Designing a minibinder for a Burkholderia YCII-related protein

The surface this binder covers is made of helices and neighbouring loops, where hydrophobic side chains lie among charged ones. The target is a YCII-related protein from Burkholderia, possibly just one domain of it, and the binder has 93 residues.

Target sequence: MQPVRAARTRDARRHIERPLCYKDWLTGARCAGDIQGPFMYVIDIHYNASLERIDDALERHRAYLQPLFDRGIFIAAGPKVPREGGVILAARIDRDELDAILETDPFVTEGLATYRVTEFRITRAAQGFNVPALP

Starting binder: MEEFIEKEIDELFEKYFGKKGLPKGFDEKAIKNYMRFLFKKAKKRMKDVSDEKLEKERIKRYAEYHLVMLFRDHLSEDAKKALEKLKEELKKQ

Predicted complex (target, then binder):
């Protein structure tokens, strides 16, 4: 893991080295200077099983979602119309960590669904829609 | 390092889920695989540190912090105690 440049807070260097706040780096919070703006993910869930099998696992799936909603990683979720799968909107997480968390979903571990993740950058949002940057 | 990670996964798992049980929607294998991901991510993101003891401490802090934050509501007071302890240890860095 190489997040820290041979960085000191000294400014004798003339390249665009950014000081790392070790506490913020370790906890996942960010120092100032990241200019790419907020990202969101669209998680497209495809059912590979009958709706009866999906319904049998639905309470476990919803329980799995709850801590992710509580942390603000998942923002909204629901079945597609028609009900051929589901959609989850996510933010505030690195893509590799999102992929790792999705592997813990009962729909995935029980072989009921697969999913695709699309990352997009938010450049416009309606009033009242907030996706804060990662901490 | 592999042996350290597997040992710490088992210890953290027992510490946080042994008495309280698993959070709903997560089985033991899933949680341990997620913990393994956290340790490996921390190691990849760690600057090369000549002090092996310090390296291991930082990797454990990273994994424990993120595990506890994800399951904060399930762990309740255990999470609060763990986060307070981690904050104190970070002040020593």

Nothing here is measured: all structures and effects come from a structure prediction model.

At the start, the binder's helix 2 lies along target D96 to T104, its helix 3 reaches target L26, T27 and L68, and a binder loop rests on target P67. Each round makes substitutions in the working design, the best binder so far, and is compared with it.

Q: In round 1, are D48N and M69E together predicted to help or hurt?

A: They help, and both enter the working design. On helix 3, M69 only grazes target R71, whereas E69 forms a salt bridge and a backbone hydrogen bond with it. Loop position 48 has no steady target contact either way, and binder M46 leaves target W25. The new charge pair is a plausible cause, but neither substitution is tested alone.

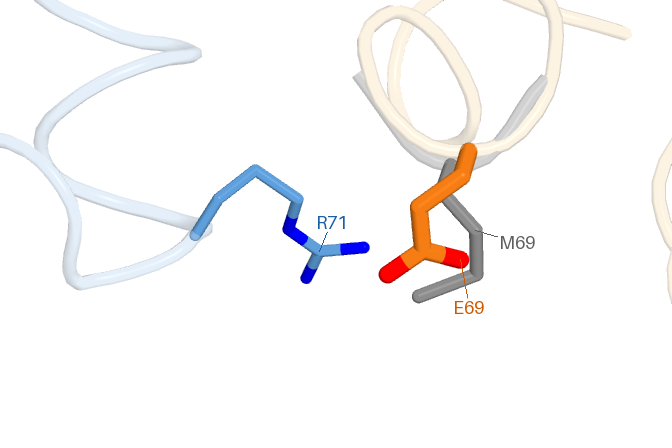
M69E beside target R71, with the old side chain gray, the new one orange and target residues blue. Only one of the repeated predictions is pictured each time, with dashes for its possible hydrogen bonds; a bond that most other predictions lack is treated as absent in the text.

Q: Is Y34R, in round 2, computed to be favourable or unfavourable for binding?

A: Strongly unfavourable. Y34 on helix 2 hydrogen-bonds to target E97 and packs against A100 and I101. With arginine, the model cannot place the binder confidently. A charge that could pair with E97 is apparently no replacement for the ring.

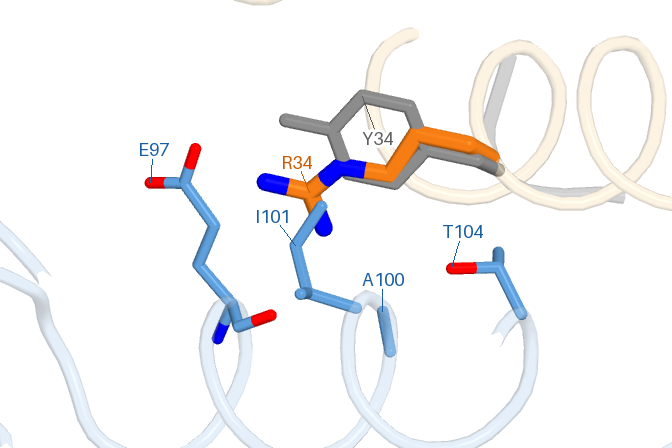
Y34R laid onto the earlier pose, near target E97, A100 and I101.

Q: Where does round 3's F26Y variant land relative to the working design in the prediction?

A: Above it, so Y26 is kept. This loop ring still sits against target Y64, P67 and T104, and its added hydroxyl hydrogen-bonds to the Y64 backbone, probably anchoring packing that already fits. Elsewhere, binder F71 meets target P67, binder D73 pairs with target R71, and binder M46 returns to target W25.

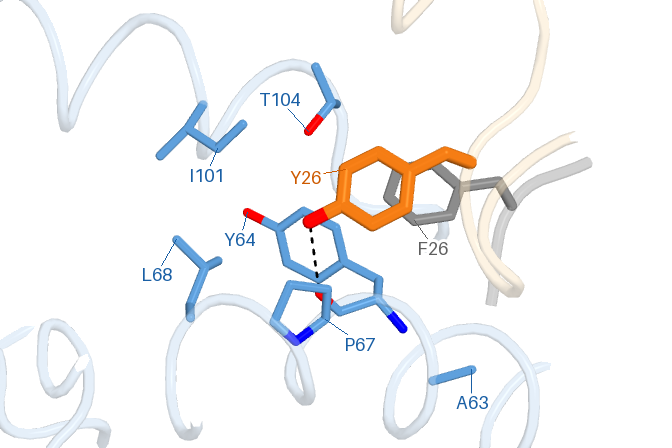
F26Y among target Y64, P67 and T104.

Q: True or false for round 4: E89R is expected to outperform the working design.

A: False; they tie, and E89 stays. This helix 4 position has no steady target contact with either charge, which may be why reversing it matters little.

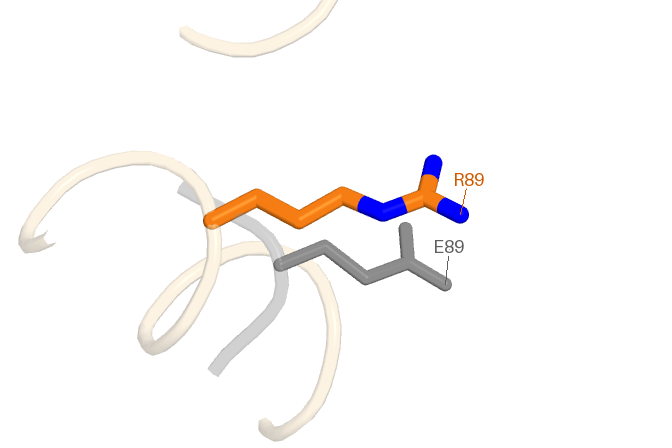
E89R, with no target residue close enough to draw.

Q: Does the model expect R45F, in round 5, to help or hurt?

A: Neither, and R45 stays. On helix 2, the arginine packs on target W25 and hydrogen-bonds to the backbone of D24 and W25. Phenylalanine gives up those bonds and lies against target L20, Y22 and W25, seemingly an even trade.

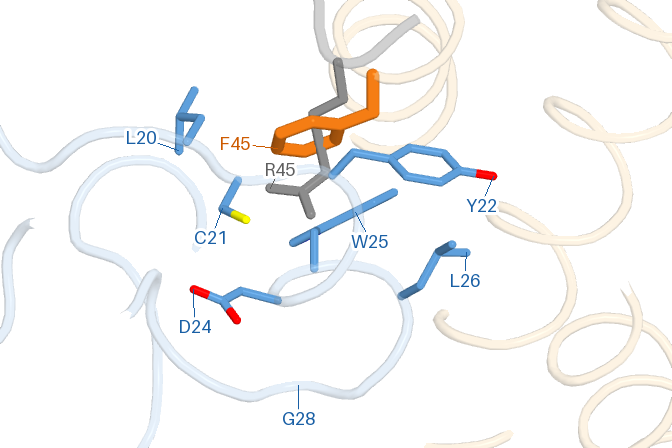
R45F near target L20, Y22, D24 and W25.

Q: Is round 6's R58F favourable or unfavourable for predicted binding?

A: It looks neutral and is not kept. R58 on helix 3 rests against target W25, while phenylalanine only brushes it. Having an aromatic ring nearby does not guarantee useful packing.

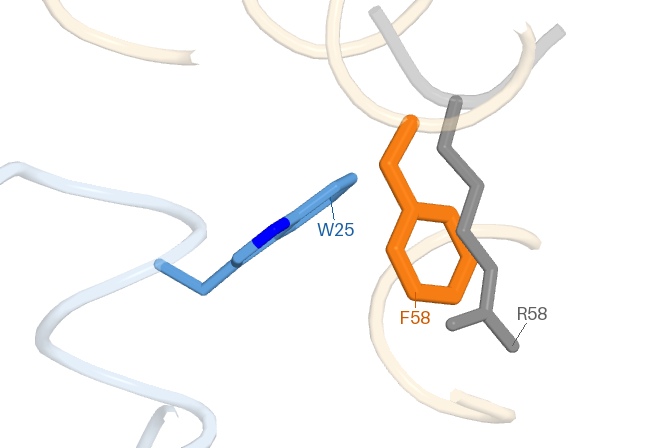
R58F beside target W25.

Q: In round 7, where does the model place Y34N relative to the working design?

A: Far below it, with no reliable binding arrangement. Asparagine can form hydrogen bonds, but is probably too short to reach target E97 and cover A100 and I101 as Y34 does. As with arginine, the missing ring seems to matter.

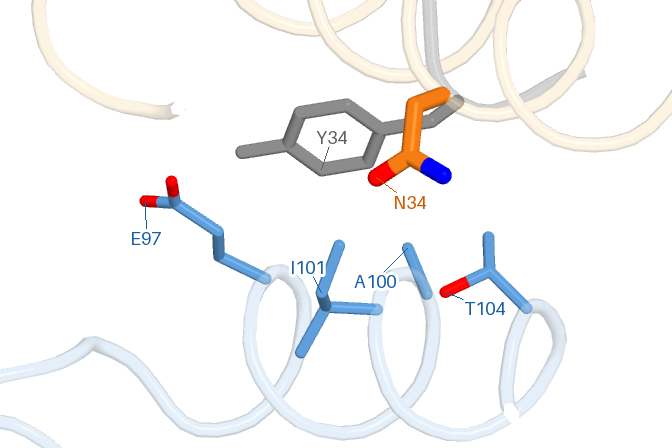
Y34N laid onto the earlier pose, near target E97, A100 and I101.

Q: True or false for round 8: F71L is predicted to bind better than the working design.

A: False; it underperforms. Both side chains touch target P67 from helix 3, but the binder shifts with leucine. A flat aromatic face may seat against proline better than a branched chain does.

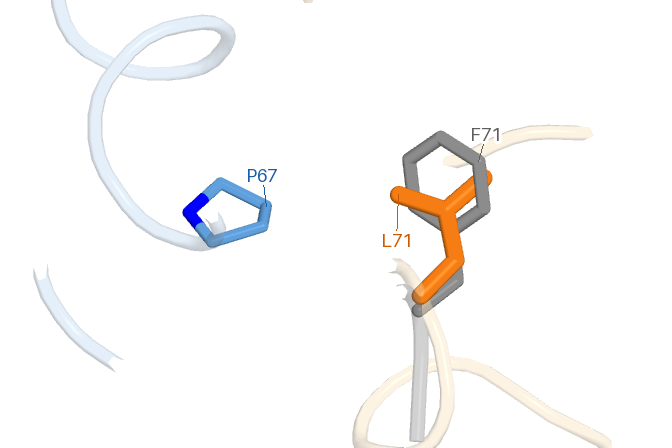
F71L beside target P67.

Q: Is Y62I, in round 9, expected to help or hurt?

A: It helps and is carried forward. Y62 on helix 3 packs on target W25; isoleucine contacts both W25 and L26. Binder L38 and K41 now meet W25 too, and binder H66 hydrogen-bonds to its backbone. The smaller side chain may let this target loop nestle between the helices. That apparently outweighs the losses, including binder K24's salt bridge to target E59 and binder M46's contact with W25.

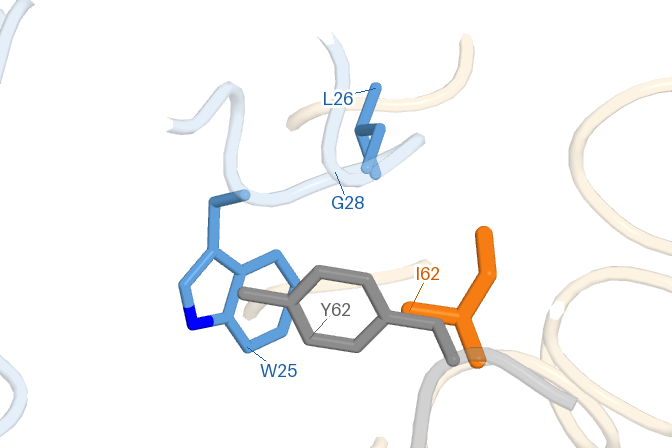
Y62I beside target W25 and L26.

Q: Does the model rate round 10's R45Y as favourable or unfavourable?

A: Neither, so R45 remains. The arginine now packs on target L26 and forms a salt bridge with D94. Tyrosine instead lies against target L20, C21, Y22 and W25. Again, ring packing seems to compensate for a lost polar contact.

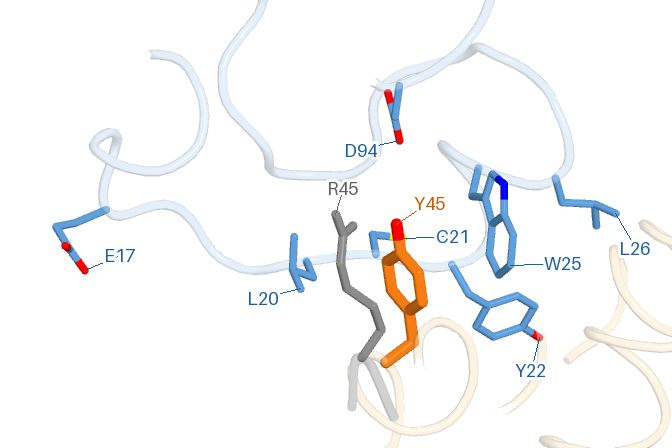
R45Y near target L20, Y22, W25, L26 and D94.

Q: Where is round 11's E69Y variant predicted to land against the working design?

A: Below it. Tyrosine packs on target L20 and R71 but loses the salt bridge to R71. Binder Y34 also leaves target A100, and binder L38 and K41 leave target W25. An acid appears to suit this position better.

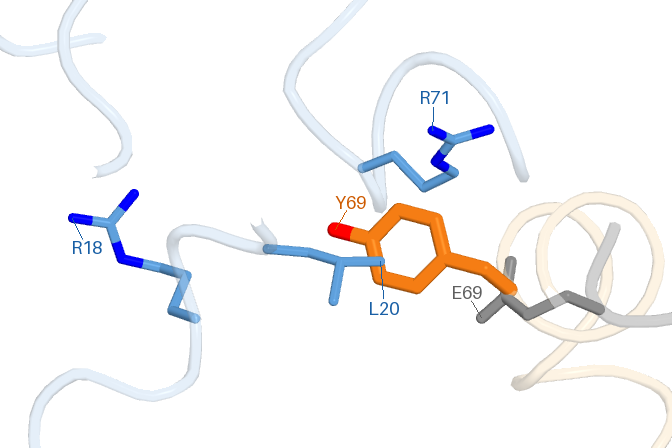
E69Y near target R18, L20 and R71.

Q: True or false for round 12: M46H would beat the working design in computed binding.

A: False; the two are level, and M46 stays. This loop methionine has no steady target contact, and histidine only skims target L26. Binder R45 and I62 lose their hold on L26 without evident cost.

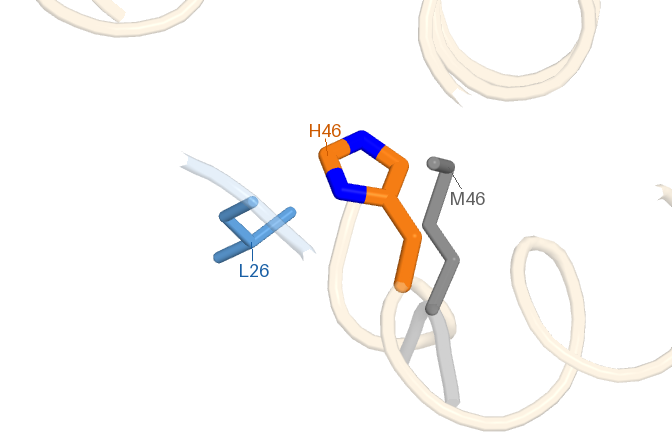
M46H beside target L26.

Q: In round 13, are R45Y and M46H together predicted to help or hurt?

A: Neither, and the pair is dropped. Y45 trades the salt bridge with target D94 for packing on W25 while keeping L26, which H46 hardly reaches. Each substitution is neutral alone, and combining them adds nothing.

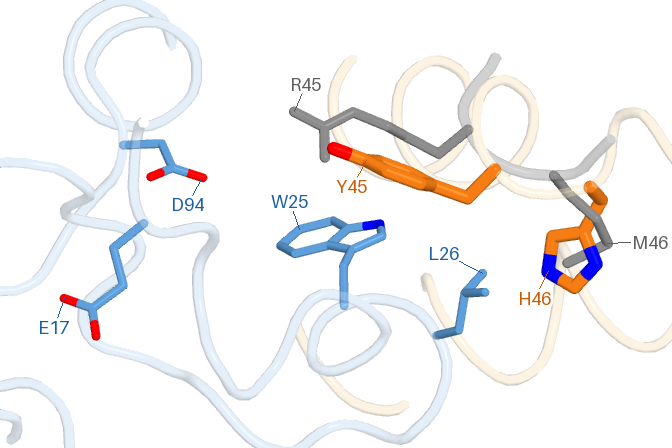
R45Y and M46H near target W25, L26 and D94.

Q: Is L38E, in round 14, modelled as favourable or unfavourable for binding?

A: Very unfavourable. L38 on helix 2 packs against target W25, and glutamate leaves the binder's placement uncertain. The likely problem is a negative charge in a hydrophobic spot, with the acidic target E97 nearby.

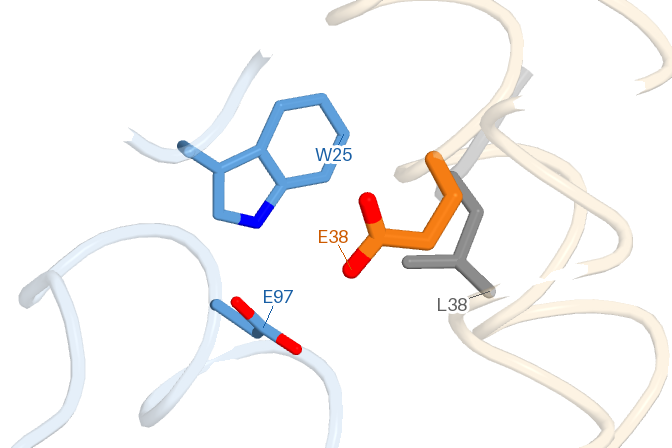
L38E laid onto the earlier pose, near target W25 and E97.

Q: Where does round 15's K40R variant fall relative to the working design in the model?

A: On par, and K40 stays. The charge is unchanged, and neither side chain makes steady contact with the target from this spot on helix 2.

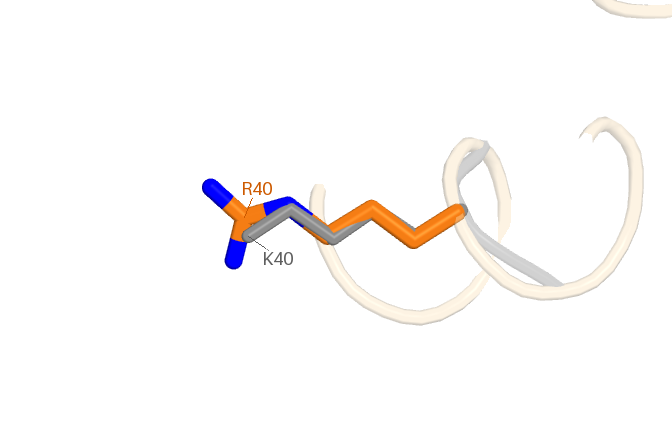
K40R, with no target residue close enough to draw.

Q: True or false for round 16: F37V is predicted to outperform the working design.

A: False; it falls far short. F37 on helix 2 spans target D96, E97 and A100, while valine reaches only A100. The binder shifts, gaining contacts with target Y22 but losing the salt bridge from binder K41 to target D96. The large ring probably keeps the helix seated.

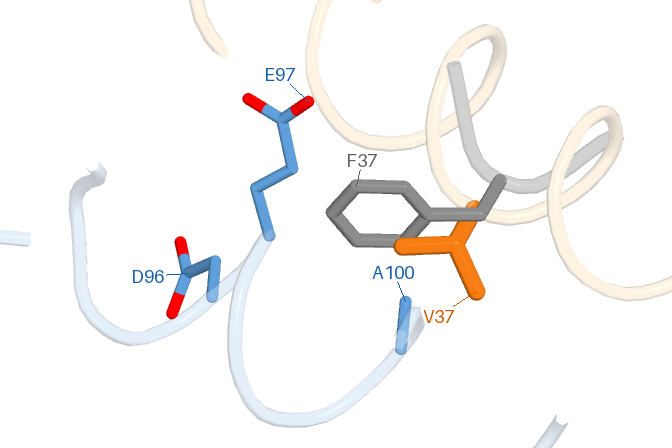
F37V near target D96, E97 and A100.

Q: Does the prediction have Y26F and A30M, together in round 17, helping or hurting?

A: Hurting badly, with no trustworthy placement of the binder. F26 lacks the hydroxyl that bonds to target Y64's backbone, and methionine adds bulk where A30, on helix 2, sits against target T104. Earlier designs tolerate F26, so crowding at position 30 is a reasonable suspicion, but A30M is never tested alone.

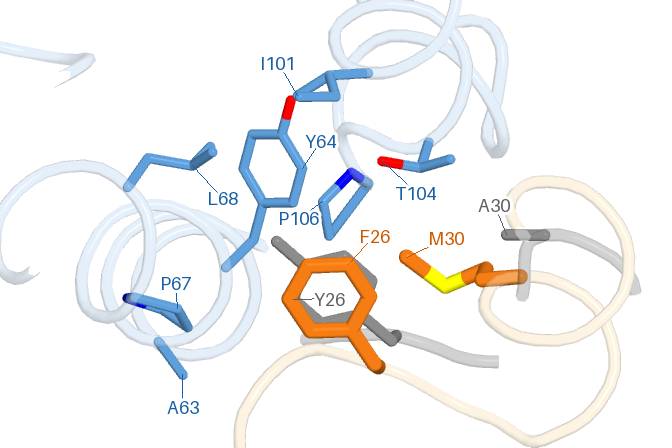
Y26F and A30M near target Y64, P67 and T104.

Q: Is round 18's Y65D expected to be favourable or unfavourable for binding?

A: Unfavourable. Y65 on helix 3 only just reaches target K23, and aspartate makes no steady contact, so direct contacts explain little. The effect may be indirect: binder H66 switches from target W25's backbone to E97, binder R45 loses target L26, and binder L70 loses target L68.

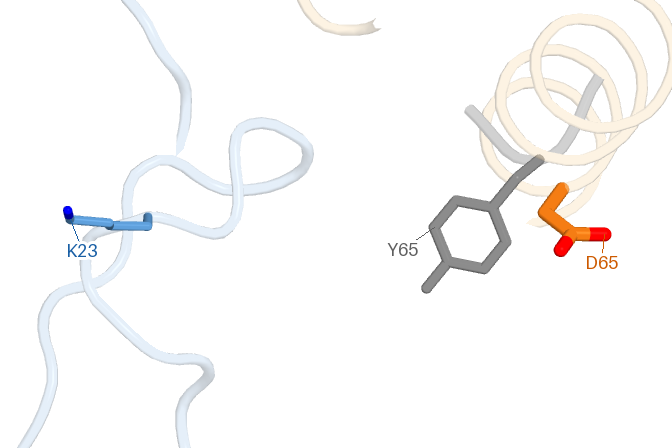
Y65D beside target K23.

Q: In round 19, where is the E69D variant computed to land relative to the working design?

A: Level with it, so E69 stays. The shorter acid forms a salt bridge with target K23 in place of R71. Either positive partner seems to serve.

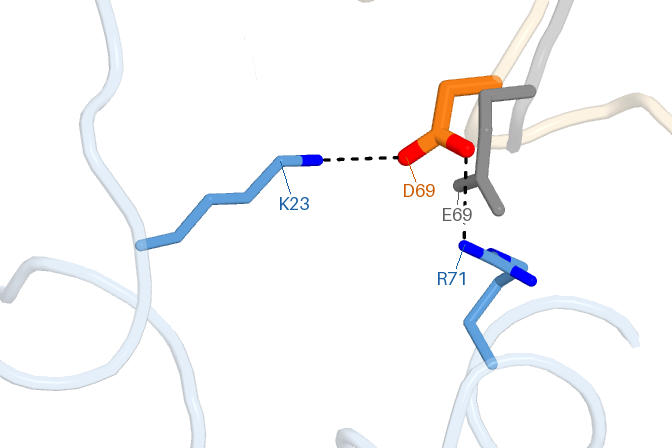
E69D near target K23 and R71.

The best design overall is the one from round 9, carrying F26Y, D48N, Y62I and M69E. It is predicted to bind far better than the starting binder, with a confidently modelled interface.

Final binder: MEEFIEKEIDELFEKYFGKKGLPKGYDEKAIKNYMRFLFKKAKKRMKNVSDEKLEKERIKRIAEYHLVELFRDHLSEDAKKALEKLKEELKKQ

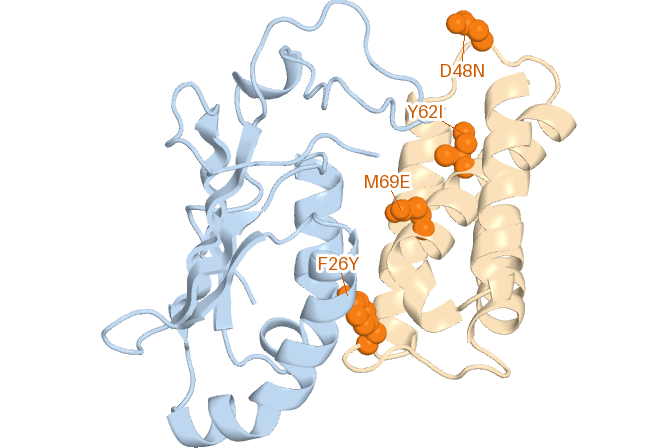
The final complex, with the target pale blue, the binder pale orange and side chains that differ from the start as orange spheres.

For this target, the predictions favour large aromatic side chains against its helices: binder Y34 at target E97, A100 and I101, binder F37 across target D96 to A100, and binder F71 on target P67. Binder position 26 does best as tyrosine, adding a backbone hydrogen bond to its packing. Around target W25 and L26, they favour aliphatic side chains, binder L38 and I62. Binder position 69 suits an acid that can reach target R71 or K23.

The predictions argue against replacing the rings at binder positions 34, 37 and 71 with the non-aromatic residues tried, putting an acid at 38 or 65, or putting tyrosine at 69. Keeping position 30 small is prudent, though less certain. Binder positions 40, 45, 46, 58 and 89 accept the substitutions tried, with no predicted gain.